# Tuning a minibinder against a peroxiredoxin

The target was a thioredoxin-dependent peroxiredoxin from Bacteroidota, a member of an enzyme family that reduces peroxides.

Target sequence: MKINETVTKFCVKDQNGNEINSENLMGKKWVLYFYPKDMTPGCTQQACNIRDNYSLLKKHGIEIFGVSMDTAEKHQKFIEKYTLPFPLIVDTDKKLIDLFVTWGEKSFLGKVFNGILRKTFLINEENKIHYIIEKPKVKDHVQEILTHFGINS

Starting binder, 71 residues: DDYNLDYDVPVEEYIDPDMPLDEAFERLYKNGFTAEEAGIALSKRAGLDDDEAYEFIDDADEYAEQFLENQ

In silico complex, binder last:
């Protein structure tokens, strides 16, 4: 998916089996953020930043969804432990990861491996990709989202 | 509620100050430290800022899961 491209239709499920259908998001600003794994320090900091600023997202009518390959049970535990007020999509089969091209090469201490690239997709009211945050700062994630939607506090 | 990157992981008995970081990470992991604990300690040794440290520690966990748990 690229900037100004219409989001390819999808239907996926959150941690509770609730359906998230992309066609039902027409008319709203919405965000998909892809992260490697529940409960790790960076992914937790990112989710907690969203939690702590969730009222600000709601004030501006922005829906937000997290996406990882973790199971529904792992998502439920993550949400419960950190009191996350937003849904986490269960993408164990990489449906959204493949669609948004968020699987790629990473390195750690000179060793190369593949995994989920931390990217955040800002999608407008017409289901078009408005912006892509390629390397979100986990401590400033909501502020980056608002800035790129053109919302100045 | 948030992670504390300032947590002091006691690694000095297991690794030398001049040990290459890749060797140090695997030594800590094999000696029972979690990937997160090893990642925190080595992010400090590498002088990473908070944003860099969070990414480093997450990458450490992913690397360990893919290559060390199965080896």
């Amino acid at each position: 998916m690229k900037i100004n491209e219409t989001v390819t239709k999808f239907c996926v499920k959150d941690q509770n089996g609730n359906e998230i259908n992309s066609e039902n998001l027409m008319g709203k600003k919405w965000v998909l953020y892809f992260y490697p794994k529940d409960m790790t320090p960076g992914c937790t900091q990112q989710a907690c930043n969203i939690r702590d600023n969730y009222s600000l997202l709601k004030k501006h009518g922005i829906e937000i969804f997290g996406v990882s390959m973790d199971t529904a049970e792992k998502h439920q535990k993550f949400i419960e432990k950190y009191t996350l007020p937003f849904p986490l999509i269960v993408d164990t089969d990489k449906k959204l990861i493949d669609l948004f091209v968020t699987w790629g090469e990473k390195s750690f201490l000179g060793k190369v491996f593949n995994g989920i690239l931390r990217k955040t997709f800002l999608i407008n009211e017409e289901n078009k990709i408005h912006y892509i945050i390629e390397k979100p700062k986990v401590k400033d994630h909501v502020q980056e989202i608002l800035t790129h939607f053109g919302i100045n506090s | 509620d948030d992670y504390n990157l300032d947590y002091d992981v006691p690694v000095e008995e297991y690794i030398d100050p001049d040990m290459p970081l890749d060797e140090a990470f695997e030594r800590l992991y094999k000696n029972g430290f979690t990937a997160e604990e090893a990642g925190i300690a080595l992010s400090k040794r590498a002088g990473l800022d908070d944003d860099e440290a969070y990414e480093f520690i997450d990458d450490a966990d992913e690397y360990a899961e893919q290559f060390l748990e199965n080896q």

The target site comprised a loop and helix spanning P36 to Q45, an aromatic patch around F108 and F113, and a loop from P136 to D140. The binder met it mainly with its third helix. All structures and binding outcomes here were computed, not measured.

Each design was made from the best so far, called the baseline, and compared with it. Replaced residues belong to the binder, and the residues they contact belong to the target.

## Design 1

The replacements were A to L at position 60 and D to S at position 61, both in helix 3. A60 had rested on F108, while D61 had touched T40 and formed a salt bridge with K37.

With these adopted, the binder was predicted to bind far more loosely. S61 lost the bridge. L60 still met F108, but binder F25 lost F108 and L109, suggesting crowding.

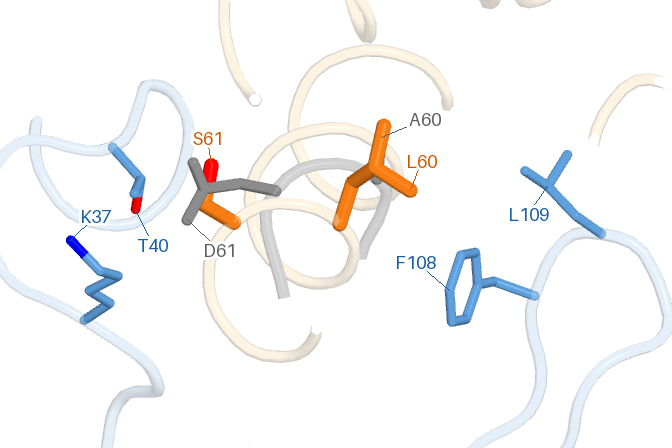
Replacements at positions 60 and 61 near target K37, T40 and F108, with old side chains gray, new ones orange and target residues blue. Each close-up shows one of several predicted models, with close polar atoms joined by dashes; the text counts only contacts that most of the models share.

## Design 2

Helix 3 received F to I at position 56 and D to S at position 58. F56 had lain against F108 and L109. D58 had paired with R118 and hydrogen-bonded to T40 and the backbone of G42 and C43.

The pair appeared to disfavor predicted binding strongly, and no reliable bound structure emerged. Serine probably could not sustain the carboxylate's network, though losing the ring may also have mattered.

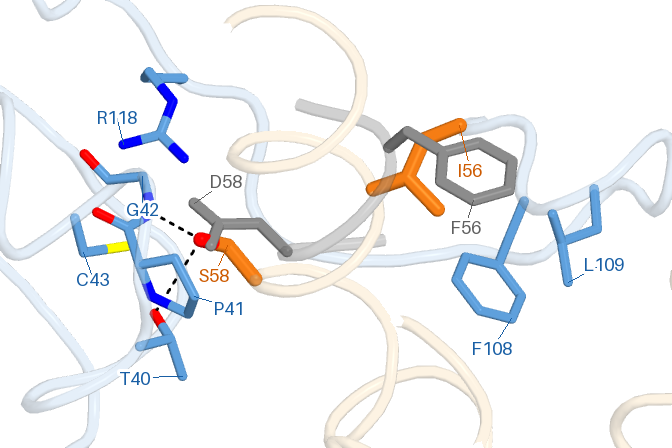
Replacements at positions 56 and 58 near target T40, G42, C43, F108 and R118.

## Design 3

Consider I to W at position 57 with Y to P at position 63. I57 had touched P41, and Y63 had covered F108, K111 and F113.

Modelled binding worsened greatly, and the binder could not be placed with confidence. Proline may have disrupted helix 3, or tryptophan may have been too bulky.

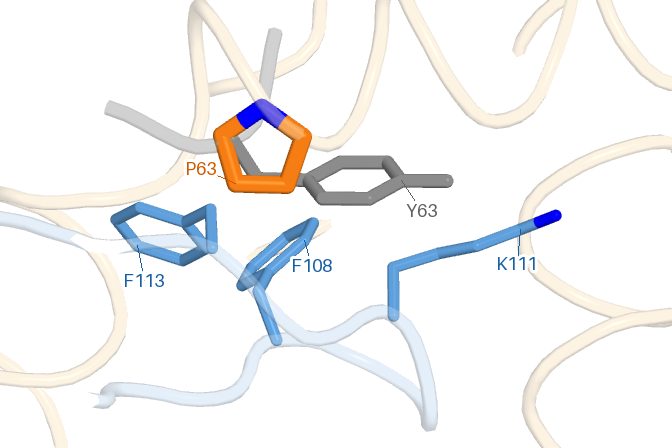
Y to P at position 63 near target F108, K111 and F113.

## Design 4

This design combined Y to W at position 63 with F to Y at position 67. Both old rings had met F113, and Y63 also F108 and K111.

The influence on predicted binding was neutral, so the baseline stayed. W63 kept the same partners, while Y67 made no lasting contact, suggesting that position 67 contributed little packing.

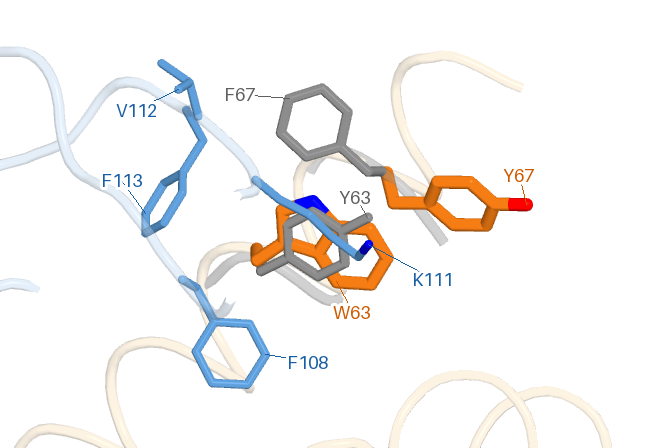
Replacements at positions 63 and 67 near target F108, K111 and F113.

## Design 5

Here D to I at position 22, in helix 1, accompanied A to L at position 60. The old residues had touched L109 and F108, respectively.

The change hurt predicted binding. I22 additionally reached K111 and L60 stayed on F108, but binder F25 again lost F108 and L109. That repetition pointed to leucine crowding its neighbor.

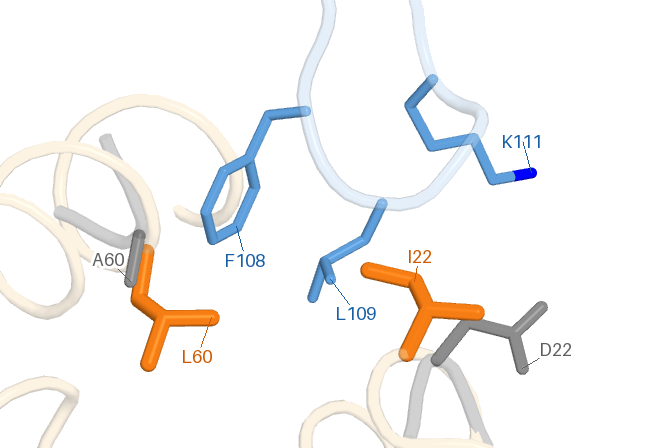
Replacements at positions 22 and 60 near target F108, L109 and K111.

## Design 6

Helix 3 took D to E at position 51 and D to N at position 59. D51 had only grazed K137, V138 and K139. D59 had touched F108 and paired with K106.

Against the baseline, computed binding was judged better, and both replacements were kept. The longer E51 packed against K137 and V138 and hydrogen-bonded to the backbone of V138 and K139. N59 gave up the salt bridge but met F113 as well as F108. Extra reach and a neutral amide beside the rings could each have helped.

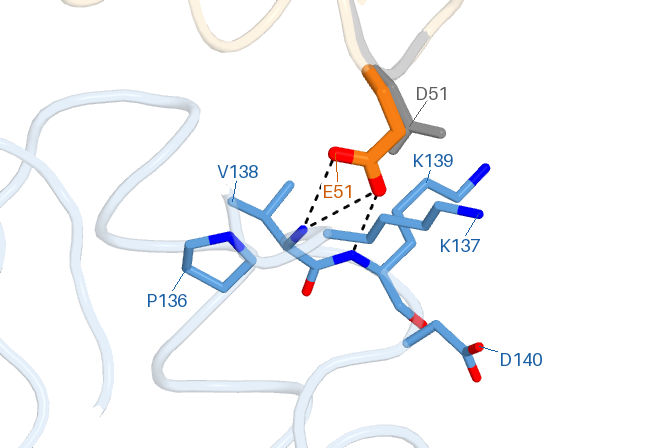
D to E at position 51 beside target P136 through D140.

## Design 7

The replacements were Y to W at position 29, in helix 1, and F to H at position 67. Y29 had lacked a stable contact, and F67 had leaned on F113.

This binder was predicted to bind more tightly and became the baseline. W29 stayed off the target and H67 only brushed V112 and F113, so their contacts did not explain the gain. Elsewhere, binder D2 paired with target R51.

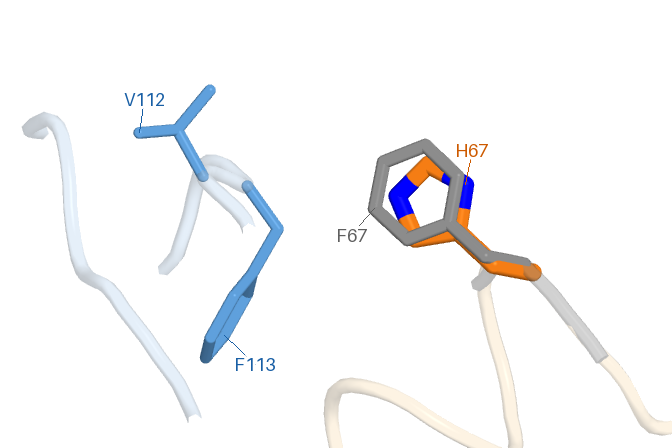
F to H at position 67 near target V112 and F113.

## Design 8

E to R at position 36, in helix 2, came with A to V at position 60. The old residues had touched P41 and F108, respectively.

Together they appeared neutral for predicted binding and were not kept. Both contacts survived, although binder F25 lost L109. The charge at position 36 seemed to matter little.

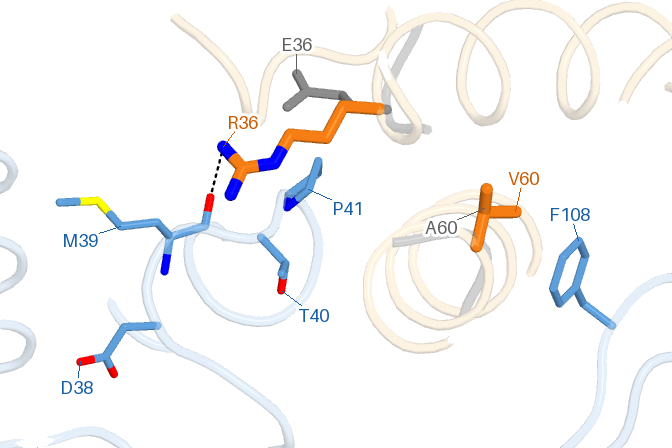
Replacements at positions 36 and 60 near target P41 and F108.

## Design 9

Next came Y to H at position 54 and E to Y at position 62. Y54 had spanned P41, G42, Q45, V138 and K139, hydrogen-bonding to Q45. E62 had touched P36 and F113 and paired with K106.

Modelled binding worsened sharply. H54 lost the hydrogen bond, V138 and K139. Y62 lost the salt bridge but added G115 and a backbone hydrogen bond to I116. Histidine was probably too short to link the target's helix and loop.

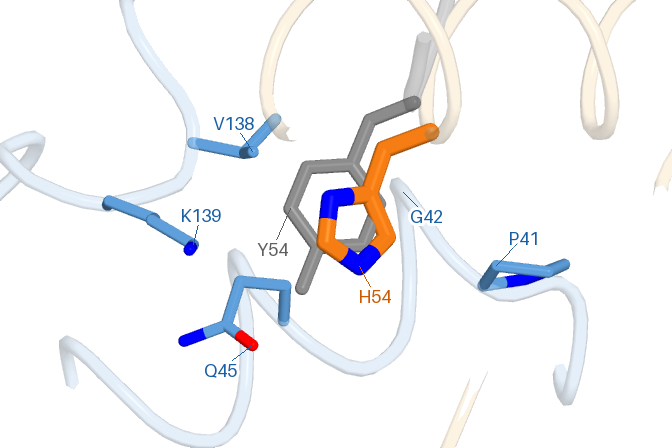
Y to H at position 54 near target P41, Q45, V138 and K139.

## Design 10

This design paired D to H at position 1 with F to V at position 56. The terminal D1 had skimmed Q45, while F56 had covered F108 and L109.

The pair disfavored predicted binding. H1 made no stable contact, V56 scarcely reached F108, and binder E55 lost its bridge to target R118. Valine likely left the hydrophobic patch underfilled.

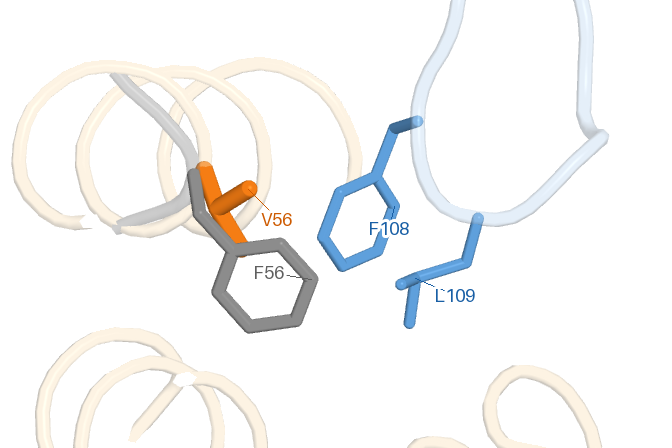
F to V at position 56 near target F108 and L109.

## Design 11

The replacements were F to Q at position 25 and D to E at position 61. F25 had packed against F108 and L109, and D61 had touched T40 and paired with K37.

The change hurt computed binding. Q25 kept its partners but offered them a polar amide. E61 kept only T40, suggesting that the K37 bridge depended on length as well as charge.

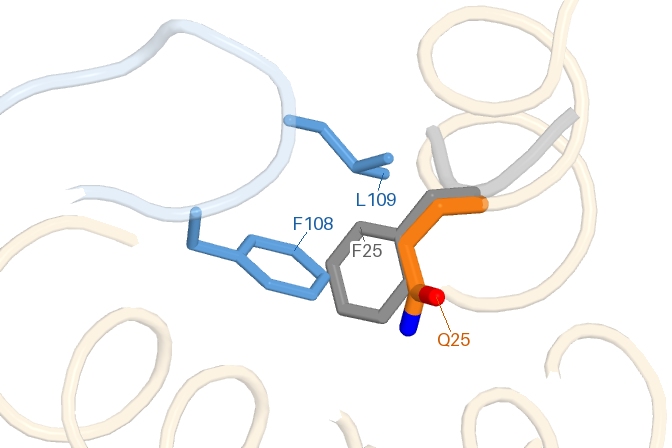
F to Q at position 25 near target F108 and L109.

## Design 12

D to P at position 2, in the opening loop, joined I to L at position 40, in helix 2. D2 had touched C48 and Y82 and paired with R51, but sat near the like-charged target D52. I40 had no persistent contact.

Predicted binding was judged better, and this became the baseline. P2 nestled against T44, C48 and Y82, while L40 stayed off the target. Proline may have removed repulsion and stiffened the loop, though its effect was not isolated.

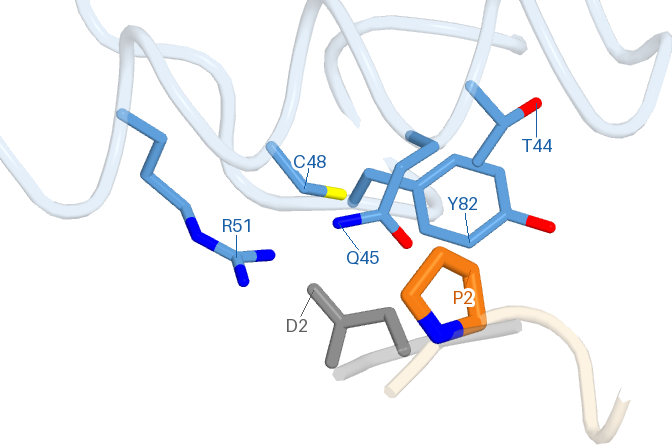
D to P at position 2 near target T44, C48, R51 and Y82.

## Design 13

This design introduced E to M at positions 26 and 62. E26 had grazed K111. E62 had touched P36 and F113 and paired with K106.

The binder was expected to bind as before, so the baseline stood. M26 made no lasting contact, and M62 kept P36 and F113. Binder E55 picked up the bridge to K106, perhaps compensating.

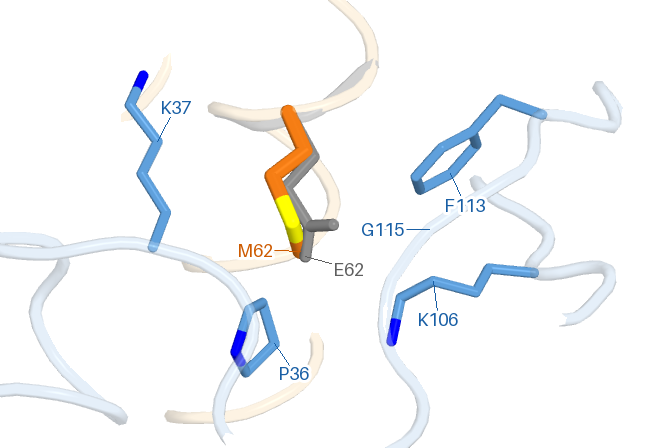
E to M at position 62 near target P36, K106 and F113.

## Design 14

P to S at position 2 came with F to L at position 25. P2 had contacted T44, C48 and Y82, and F25 had contacted F108 and L109.

Together they appeared to disfavor modelled binding heavily. S2 lost its packing and merely brushed Q45. L25 kept both partners, but may have fitted them less well than a ring.

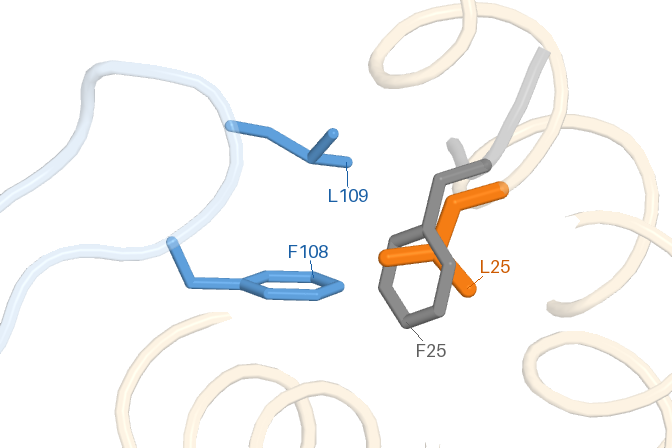
F to L at position 25 near target F108 and L109.

## Design 15

Consider D to E at position 22 with F to K at position 56. Both old residues had touched L109, and F56 also F108.

Predicted binding worsened greatly. E22 paired with K111 and K56 retained F108, but both left L109. A charge on this hydrophobic patch was probably costly.

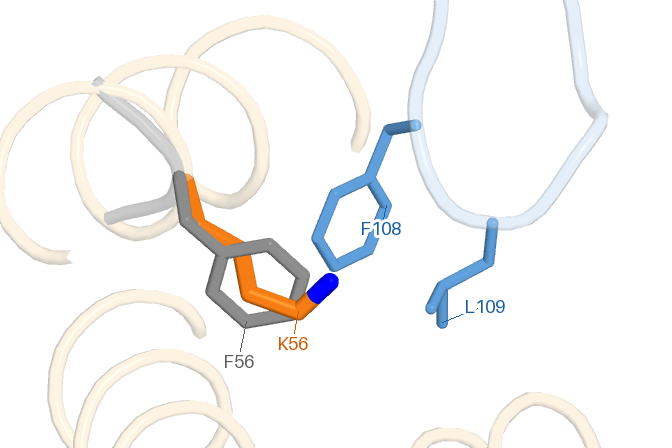
F to K at position 56 near target F108 and L109.

## Design 16

F to V at position 56 was combined with A to V at position 60. Both old residues had met F108, and F56 also L109.

The pair strongly disfavored computed binding. Those contacts persisted, but binder E51 lost its hydrogen bond to K139, and binder Y54 its bond to Q45. Two β-branched residues may have unsettled helix 3.

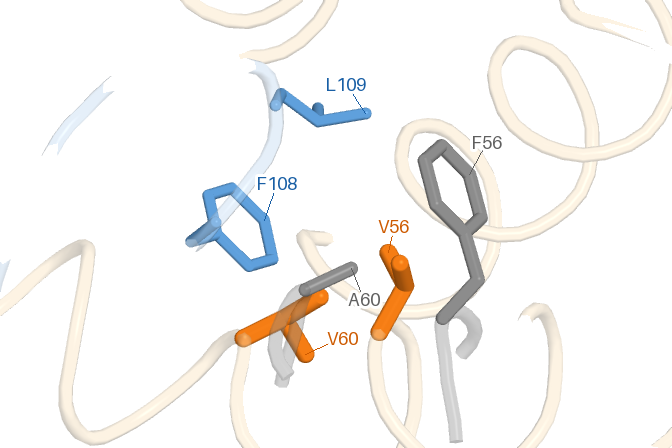
Replacements at positions 56 and 60 near target F108 and L109.

## Design 17

The replacements were Y to D at position 3 and E to Q at position 36. Both old residues had touched P41. Y3 had also met T40 and hydrogen-bonded to the M39 backbone.

The change was neutral for predicted binding and was not kept. Q36 stayed on P41, while D3 traded its contacts for a hydrogen bond to Y82, perhaps an even exchange.

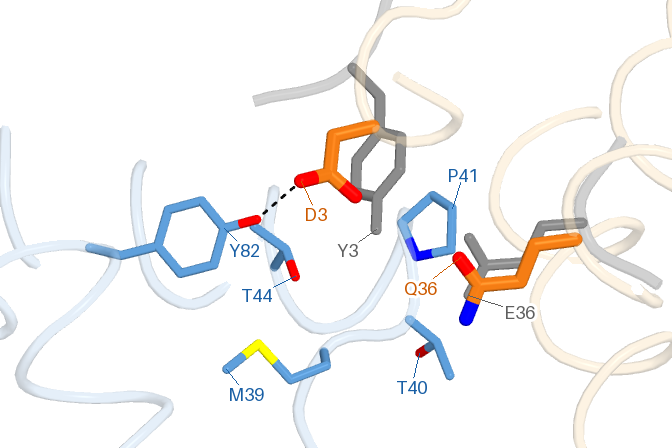
Replacements at positions 3 and 36 near target M39, P41 and Y82.

## The resulting binder

Design 12 was best overall, with a confidently modelled interface and far better predicted binding than the start. It carried P2, W29, L40, E51, N59 and H67.

Final sequence: DPYNLDYDVPVEEYIDPDMPLDEAFERLWKNGFTAEEAGLALSKRAGLDDEEAYEFIDNADEYAEQHLENQ

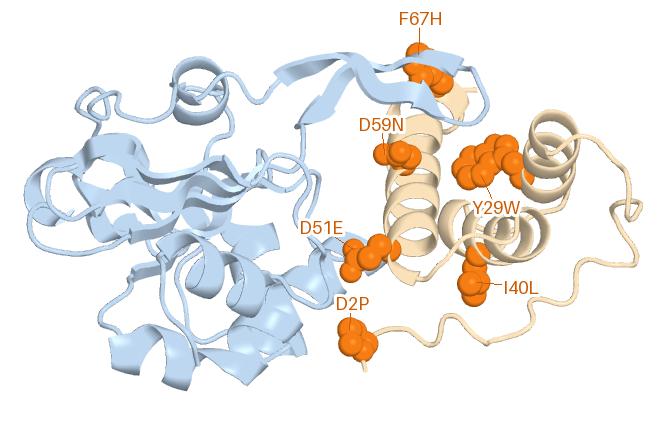
The final complex, with the target pale blue, the binder pale orange and changed side chains as orange spheres.

## What this target wanted

Because replacements came in pairs, these preferences are inferences. The predictions favored aromatic binder residues at positions 25, 56 and 63 against the target's F108 patch, with a small residue at 60. They also favored tyrosine at 54, linking target Q45 to V138, and aspartates at 58 and 61, facing the T40 to C43 segment and K37. Glutamate at 51, reaching the backbone of V138 and K139, asparagine at 59 and proline at 2 accompanied predicted gains.

Binder positions 3, 36, 62 and 67 tolerated some change. The predictions argued against replacing F25 or F56 with smaller or polar residues, putting leucine at 60, shortening Y54 or D58, altering D61, or placing proline within helix 3.